Interviewer: What is the target, and where is the site?

Designer: It is an anti-sigma factor antagonist from a Bacillota bacterium. Our antibody Fv covers a site made mostly of helices and loops. Every structure and outcome here is a computational prediction, and none comes from an assay.

Interviewer: The target sequence is: MDIAIRRKRNALIVSLDGELDLATAAEVKERVDAALAANAKVNHLIWDLEKVGFIDSSGLAVLLGRYKEIQARSGKVIALRALEPVRRVLTMAGMERIMQFADTEEQALAQIGGKR

The starting antibody is: VH: QVQLLESGGKLVKPGGSLRLSCAASGFTFEHSAMIWIRQAPGKGLEWISYISGRRRRKIYADSLMGRFTISRDNAKNSLYLQMNSLRTEDTAVYYCARAYFGSDGEFGYDDDSDHWGQGTLVTVSS VL: DIVMTQSPLSLPVTPGEPASISCRSSQSLEDDDGINLLEWYLQKPGQSPQLLIYLAAIRVSGVPDRFSGSGSGTDFTLKISRVEAEDAGVYYCMQAFESQMTFGGGTKVEIK

Predicted structure:
Amino acid sequence: MDIAIRRKRNALIVSLDGELDLATAAEVKERVDAALAANAKVNHLIWDLEKVGFIDSSGLAVLLGRYKEIQARSGKVIALRALEPVRRVLTMAGMERIMQFADTEEQALAQIGGKR
Amino acid sequence: QVQLLESGGKLVKPGGSLRLSCAASGFTFEHSAMIWIRQAPGKGLEWISYISGRRRRKIYADSLMGRFTISRDNAKNSLYLQMNSLRTEDTAVYYCARAYFGSDGEFGYDDDSDHWGQGTLVTVSS
Amino acid sequence: DIVMTQSPLSLPVTPGEPASISCRSSQSLEDDDGINLLEWYLQKPGQSPQLLIYLAAIRVSGVPDRFSGSGSGTDFTLKISRVEAEDAGVYYCMQAFESQMTFGGGTKVEIK
Repeated sequence: MDIAIRRKRNALIVSLDGELDLATAAEVKERVDAALAANAKVNHLIWDLEKVGFIDSSGLAVLLGRYKEIQARSGKVIALRALEPVRRVLTMAGMERIMQFADTEEQALAQIGGKR
Repeated sequence: QVQLLESGGKLVKPGGSLRLSCAASGFTFEHSAMIWIRQAPGKGLEWISYISGRRRRKIYADSLMGRFTISRDNAKNSLYLQMNSLRTEDTAVYYCARAYFGSDGEFGYDDDSDHWGQGTLVTVSS
Repeated sequence: DIVMTQSPLSLPVTPGEPASISCRSSQSLEDDDGINLLEWYLQKPGQSPQLLIYLAAIRVSGVPDRFSGSGSGTDFTLKISRVEAEDAGVYYCMQAFESQMTFGGGTKVEIK
């Protein structure tokens, strides 16, 4: 699993290349948690899933756990570039209830603009 | 139609080796995580091993102590289980199966019924 | 290995009545985020296991709302509020907390 993490404004953008599953979940969790701890001003999380080919329940637990942290920061979670196979899995797992979908980084950043 | 067909099960002596095969068709095999499950006579299901799709990440039940190796050939739509140092406790019907959250994504109460193989019997006895 | 113990082993049920299946693990399945890595599967005769519930309580899309999962730590329950004929089969809990996934022994739900 290749993991790239960058910050843009008040969002953390996590790009994953591989499978988000039982074999990789712990590393992704550790890397993202460290980045969130190091960046207290970050409120939002963007998962760039373009290169993710598979997600299982262990992977879904990583997504849900980081959603709980972002909610504690009053932020949003965005799934960026979830391609059809993974997008269907996320929909079947009901993840649209805790994250929004975007097709471009610009769309994702626009969604975190956040209004009431 | 999804089909999984296990083969290679037979009688072997303790300490012996055996390779099981699973031929897959009717779905995008290279995107699907695959598992081996076994069921000893009169017992429930036991997960044995997992292999992810494209990255071929492998996970094994600890009780196997490195005696089994899962592998796949995505060009041949085939899954394998190499079993070494066989013990009488390894006697079971061995099934290959598609992991539930496969990337071809068909989900439904009835849709998963076709990814289960018929099983191949391995008997370890002296 | 985490040992998963299910009860009962067999559960005859009259259609329209509730059913409850218990699963106990030998150690906690709760991760640092408070998420319980416990799954419920249904295996109908001659069919592959089908995931009903993941993370202890989250119903997979398309699974009827009569199925509900609850519990945390070491004690988990699958409930069917009103059993239908199509619910017959063997129910398994499975832990995904450790890389060595283990199943419970199964609960056979039979329609009387």

How are residues labelled?

Designer: H: and L: mark the antibody's heavy and light chains, and unprefixed residues are the target's. Numbering is sequential along each chain.

Interviewer: What happens with H:arginine 54 to alanine and L:leucine 55 to asparagine?

Designer: Predicted binding is far weaker. In the template, our best design so far, H:Arg54 makes a backbone hydrogen bond with Glu19, and L:Leu55 rests against Ala61. The mutant has no reliable modelled placement, so I cannot blame either substitution.

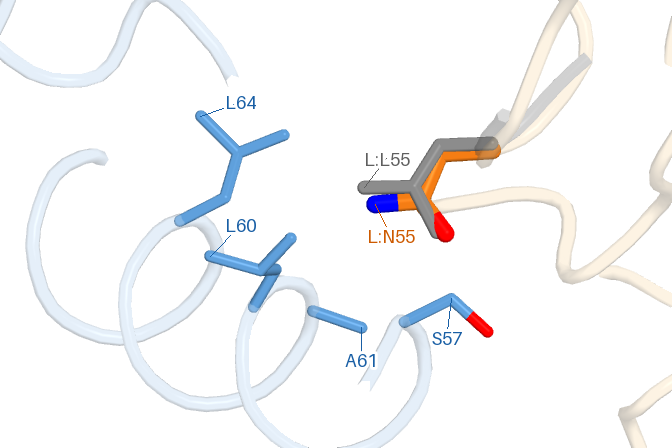
L:leucine 55 to asparagine near Leu60 and Ala61, with the old side chain gray, the new one orange and target residues blue. Throughout, dashed lines are the polar contacts of just the one model drawn; the text goes by what most predictions agree on, which may be fewer bonds.

Interviewer: And H:phenylalanine 101 to isoleucine, H:glutamate 106 to aspartate and L:serine 61 to phenylalanine?

Designer: They are predicted to be tolerated, without improving the template. H:Ile101 keeps Asp56, Ser57 and Leu60 but loses Val89. Neither acid at H:106 steadily touches the target. L:Phe61 retains both packing and a hydrogen bond with Met92; that bond joins backbones, so it needs no particular side chain.

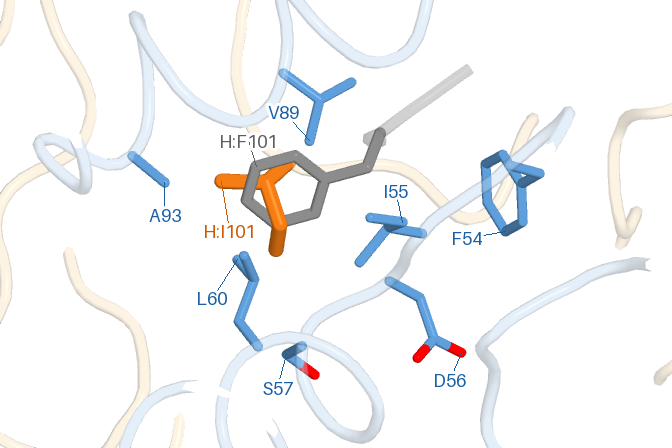
H:phenylalanine 101 to isoleucine beside Asp56, Ser57, Leu60 and Val89.

Interviewer: What about H:glycine 53 to proline, H:arginine 57 to histidine and L:tyrosine 54 to tryptophan?

Designer: This mutant is predicted to bind worse. H:Pro53 leans on Glu19, and H:His57 still meets Ala23. L:Trp54 adds Ser57 and Val89 but loses the hydrogen bond to Ala93's backbone, while H:Phe101 loses Leu60. The larger ring may crowd its neighbour.

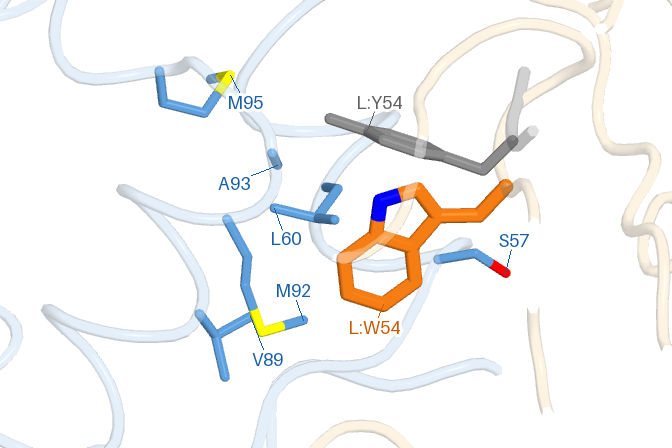
L:tyrosine 54 to tryptophan among Ser57, Leu60, Val89 and Ala93.

Interviewer: How about H:tyrosine 100 to tryptophan, L:glutamate 39 to lysine and L:isoleucine 58 to leucine?

Designer: The combination is predicted to be severely damaging, and its position on the target is uncertain. In the template, L:Glu39 hydrogen-bonds to Ser57, while the other two make little contact. That makes the charge reversal a suspect, though it is not isolated.

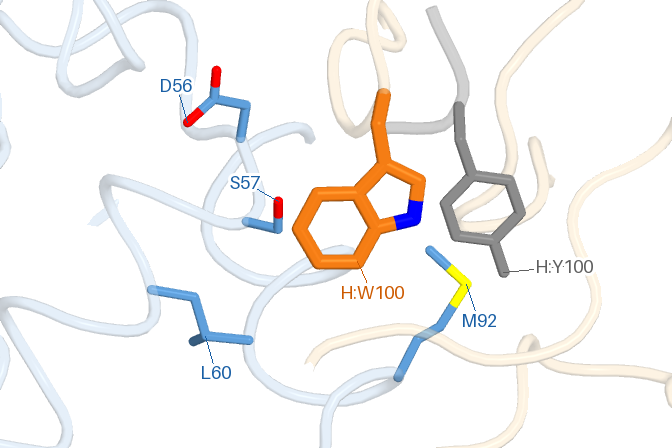
H:tyrosine 100 to tryptophan, shown with Asp56, Ser57, Leu60 and Met92.

Interviewer: And H:phenylalanine 101 to leucine, H:serine 103 to aspartate and L:alanine 96 to lysine?

Designer: This is expected to be a far stronger binder, and it becomes the template. Where alanine only grazes the target, L:Lys96 reaches Asp56 with a salt bridge and Ser57 with a hydrogen bond. H:Tyr50 also gains a hydrogen bond to Asp56. H:Leu101 gives up Val89, and H:Asp103 brings a negative charge near Arg88. Better charge pairing plausibly outweighs L:Tyr54 losing Ala93, but the substitutions share the credit.

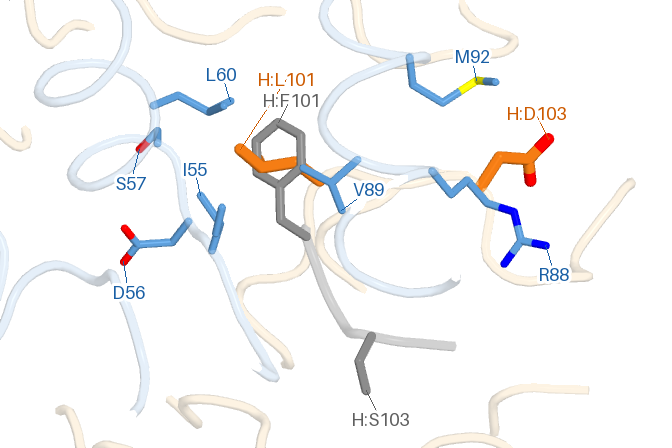
H:phenylalanine 101 to leucine and H:serine 103 to aspartate near Asp56, Leu60 and Arg88.

Interviewer: What of H:histidine 31 to aspartate with L:isoleucine 58 to methionine?

Designer: Predicted binding is about the same, so the template stays. H:Asp31 trades histidine's packing against Gly53 for faint contact with Gly53 and Phe54, and either residue at L:58 merely brushes Ala93. Elsewhere, L:Leu55 regains Ala61 while H:Tyr50 loses its bond to Asp56.

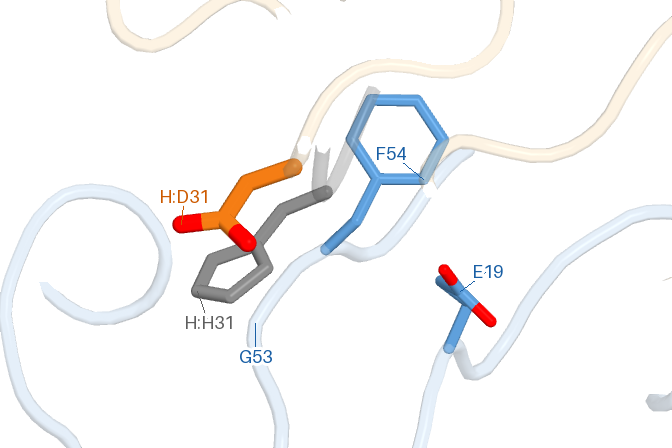
H:histidine 31 to aspartate near Glu19, Gly53 and Phe54.

Interviewer: And H:arginine 56 to glycine with L:alanine 56 to valine?

Designer: The pair is predicted to be advantageous, and both enter the template. Neither position has a lasting target contact before or after, so the contacts do not explain the gain.

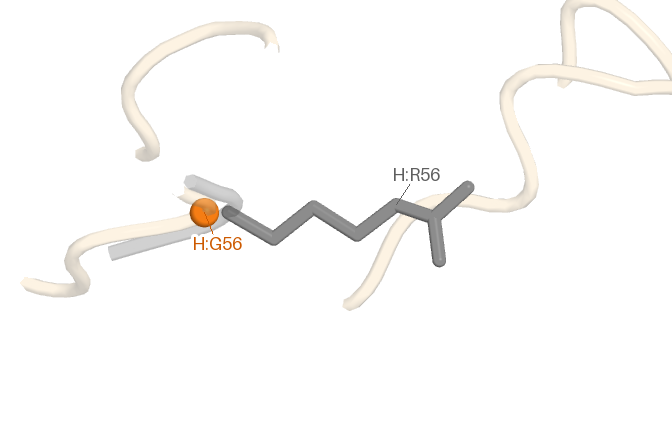
H:arginine 56 to glycine, with no target residue close enough to draw.

Interviewer: What comes of H:serine 52 to asparagine, H:arginine 54 to leucine and H:glycine 102 to phenylalanine?

Designer: Predicted binding is essentially unchanged, and none is kept. H:Asn52 settles against Ala23, H:Leu54 preserves the backbone bond with Glu19, and H:Phe102 lies against Arg88 and Met92. Arg88's salt bridge, made with H:Asp103 in the current template, passes to H:Asp104. Extra packing here brings no evident benefit.

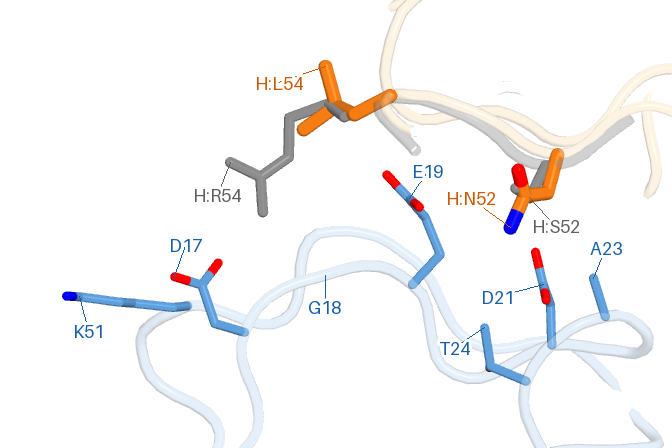
H:serine 52 to asparagine and H:arginine 54 to leucine near Glu19, Asp21 and Ala23.

Interviewer: And L:glycine 34 to aspartate with L:leucine 55 to proline?

Designer: The mutant is predicted to bind far worse, with no dependable model of the complex. In the template, L:Gly34 skims Lys68 and L:Leu55 meets Ser57. Removing glycine and adding proline both restrict the backbone, so either might distort a loop.

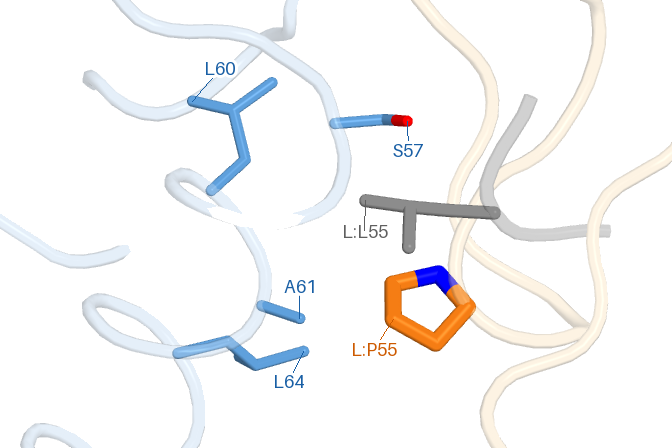
L:leucine 55 to proline near Ser57, Leu60, Ala61 and Leu64.

Interviewer: What about H:histidine 31 to serine, H:leucine 101 to phenylalanine and L:glutamate 30 to glutamine?

Designer: Predicted binding is much weaker. H:Ser31 keeps Gly53, and L:30 stays out of steady contact. H:Phe101 adds Leu60, which the template's leucine no longer contacts, but the bridge from H:Asp103 to Arg88 disappears. Perhaps the ring shifts this loop.

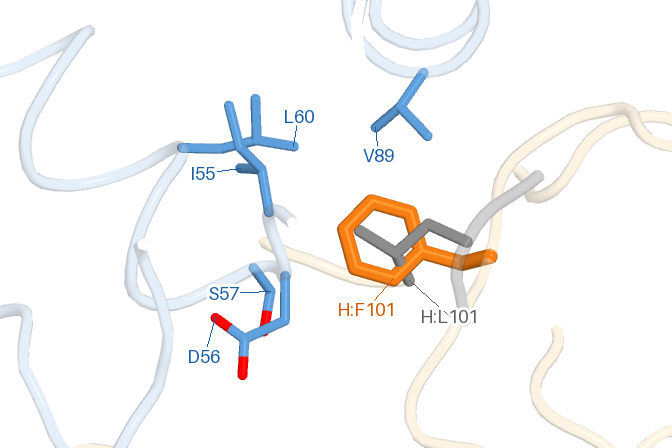
H:leucine 101 to phenylalanine beside Asp56, Ser57, Leu60 and Val89.

Interviewer: And H:glutamate 30 to glycine, L:tyrosine 54 to phenylalanine and L:leucine 55 to glycine?

Designer: That is expected to be a much weaker binder. H:30 remains marginal, and L:Phe54 keeps Ser57 and Leu60 while adding Ala93. However, L:Gly55 loses Ser57, H:His31 loses Gly53, and H:Tyr100 loses Pro85 and Val89. Removing the leucine side chain may loosen the wider fit, though the other substitutions could contribute.

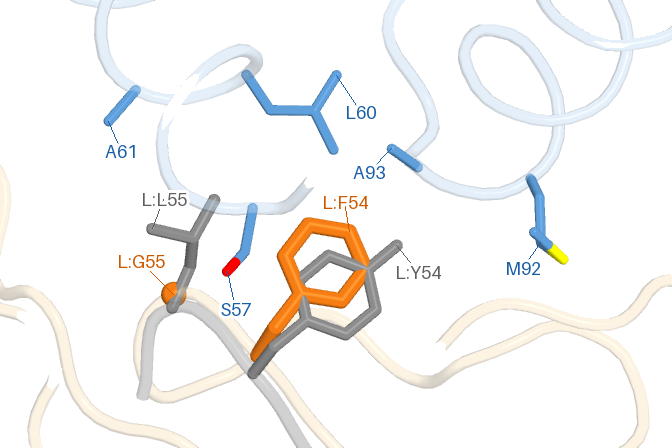
L:tyrosine 54 to phenylalanine and L:leucine 55 to glycine near Ser57, Leu60 and Ala93.

Interviewer: How does H:tyrosine 100 to valine fare with H:leucine 101 to phenylalanine?

Designer: Together they are predicted to be highly damaging. The short valine loses Pro85 and Val89 and only grazes Phe54. H:Phe101 adds Ile55 and Leu60, yet H:Asp103 again loses Arg88. Both mutants restoring phenylalanine break that bridge, suggesting leucine suits this template better, although neither isolates it.

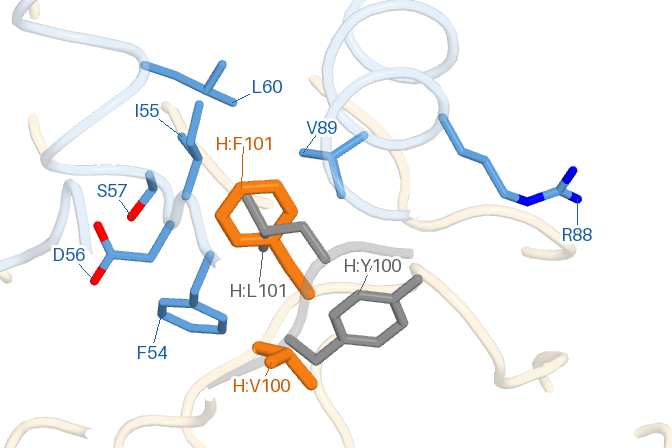
H:leucine 101 to phenylalanine and H:tyrosine 100 to valine near Phe54, Arg88 and Val89.

Interviewer: And H:histidine 31 to aspartate with L:glutamate 98 to lysine?

Designer: This mutant is predicted to bind better and becomes the template. H:Asp31 again loosens contact with Gly53, and neither residue at L:98 steadily meets the target. L:Leu55 gains Leu60, and L:Lys96 gains Leu22 as L:Met101 loses it. Since H:Asp31 brings no gain in its earlier pairing, L:Lys98 may help indirectly, but its contacts offer no explanation.

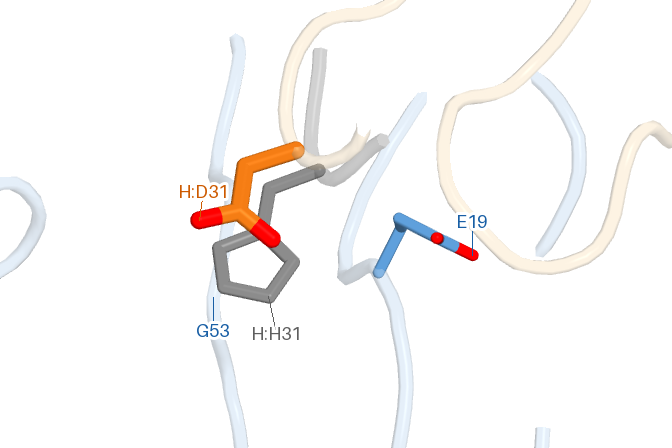
H:histidine 31 to aspartate beside Glu19 and Gly53.

Interviewer: What about H:alanine 33 to leucine with L:isoleucine 35 to phenylalanine?

Designer: Predicted binding is far weaker. H:Leu33 exchanges Phe54 for Asp21 and Leu22, while hydrogen bonds vanish from H:Tyr50 to Asp21 and from H:Arg55 to Asp17's backbone. L:Phe35 keeps Leu64 but leaves Ala61 for Gly65 and Lys68. Either larger side chain may overfill its space.

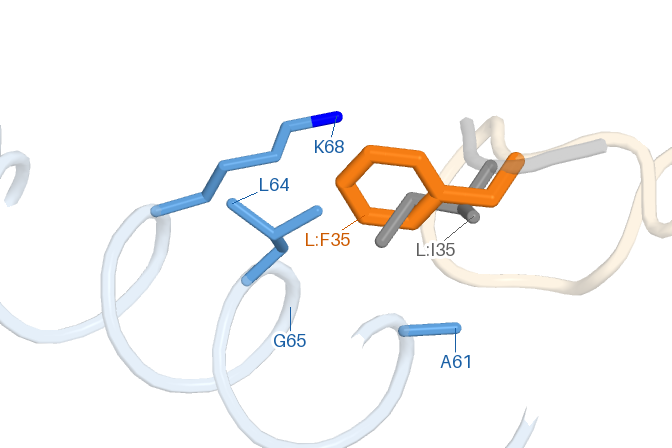
L:isoleucine 35 to phenylalanine near Ala61, Leu64, Gly65 and Lys68.

Interviewer: Which design is best overall?

Designer: The one carrying H:Asp31, H:Gly56, H:Leu101, H:Asp103, L:Val56, L:Lys96 and L:Lys98. It is expected to be a far stronger binder than the start, and its interface is confidently modelled.

Its sequence is: VH: QVQLLESGGKLVKPGGSLRLSCAASGFTFEDSAMIWIRQAPGKGLEWISYISGRRGRKIYADSLMGRFTISRDNAKNSLYLQMNSLRTEDTAVYYCARAYLGDDGEFGYDDDSDHWGQGTLVTVSS VL: DIVMTQSPLSLPVTPGEPASISCRSSQSLEDDDGINLLEWYLQKPGQSPQLLIYLVAIRVSGVPDRFSGSGSGTDFTLKISRVEAEDAGVYYCMQKFKSQMTFGGGTKVEIK

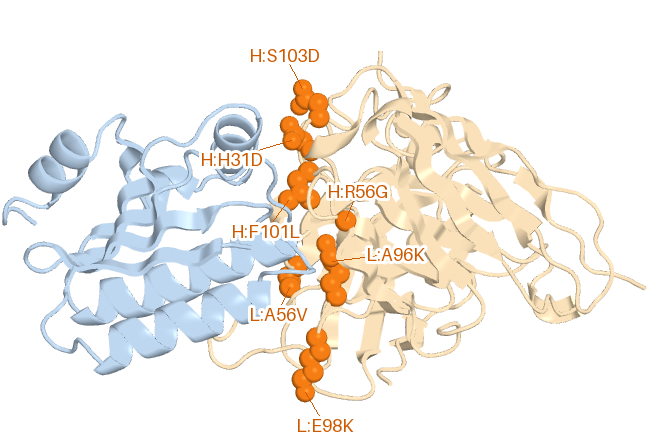
The final complex, with the target pale blue, the binder pale orange and side chains differing from the start as orange spheres.

Interviewer: So what does this target want from a binder?

Designer: The predictions favor polar partners for Asp56 and Ser57: L:Lys96 for both, and L:Glu39 for the serine. Around them, they favor aliphatic side chains at H:101, L:35 and L:55 and tyrosines at H:100 and L:54, covering the patch around Leu60, Leu64 and Val89.

Complementary charges line the modelled edges. H:Arg55 pairs with Asp2 and Asp17, H:Arg57 with Glu27, L:Asp32 with Lys29, and L:Asp33 with Arg66. Small H:Ala33 fits against Phe54, while H:Tyr50 hydrogen-bonds to Asp21.

Although the evidence comes from combined substitutions, the predictions favor keeping L:Leu55 and L:Gly34, and avoiding a positive charge at L:39 or extra bulk at H:33, H:101, L:35 and L:54, especially where new packing costs a hydrogen bond or salt bridge.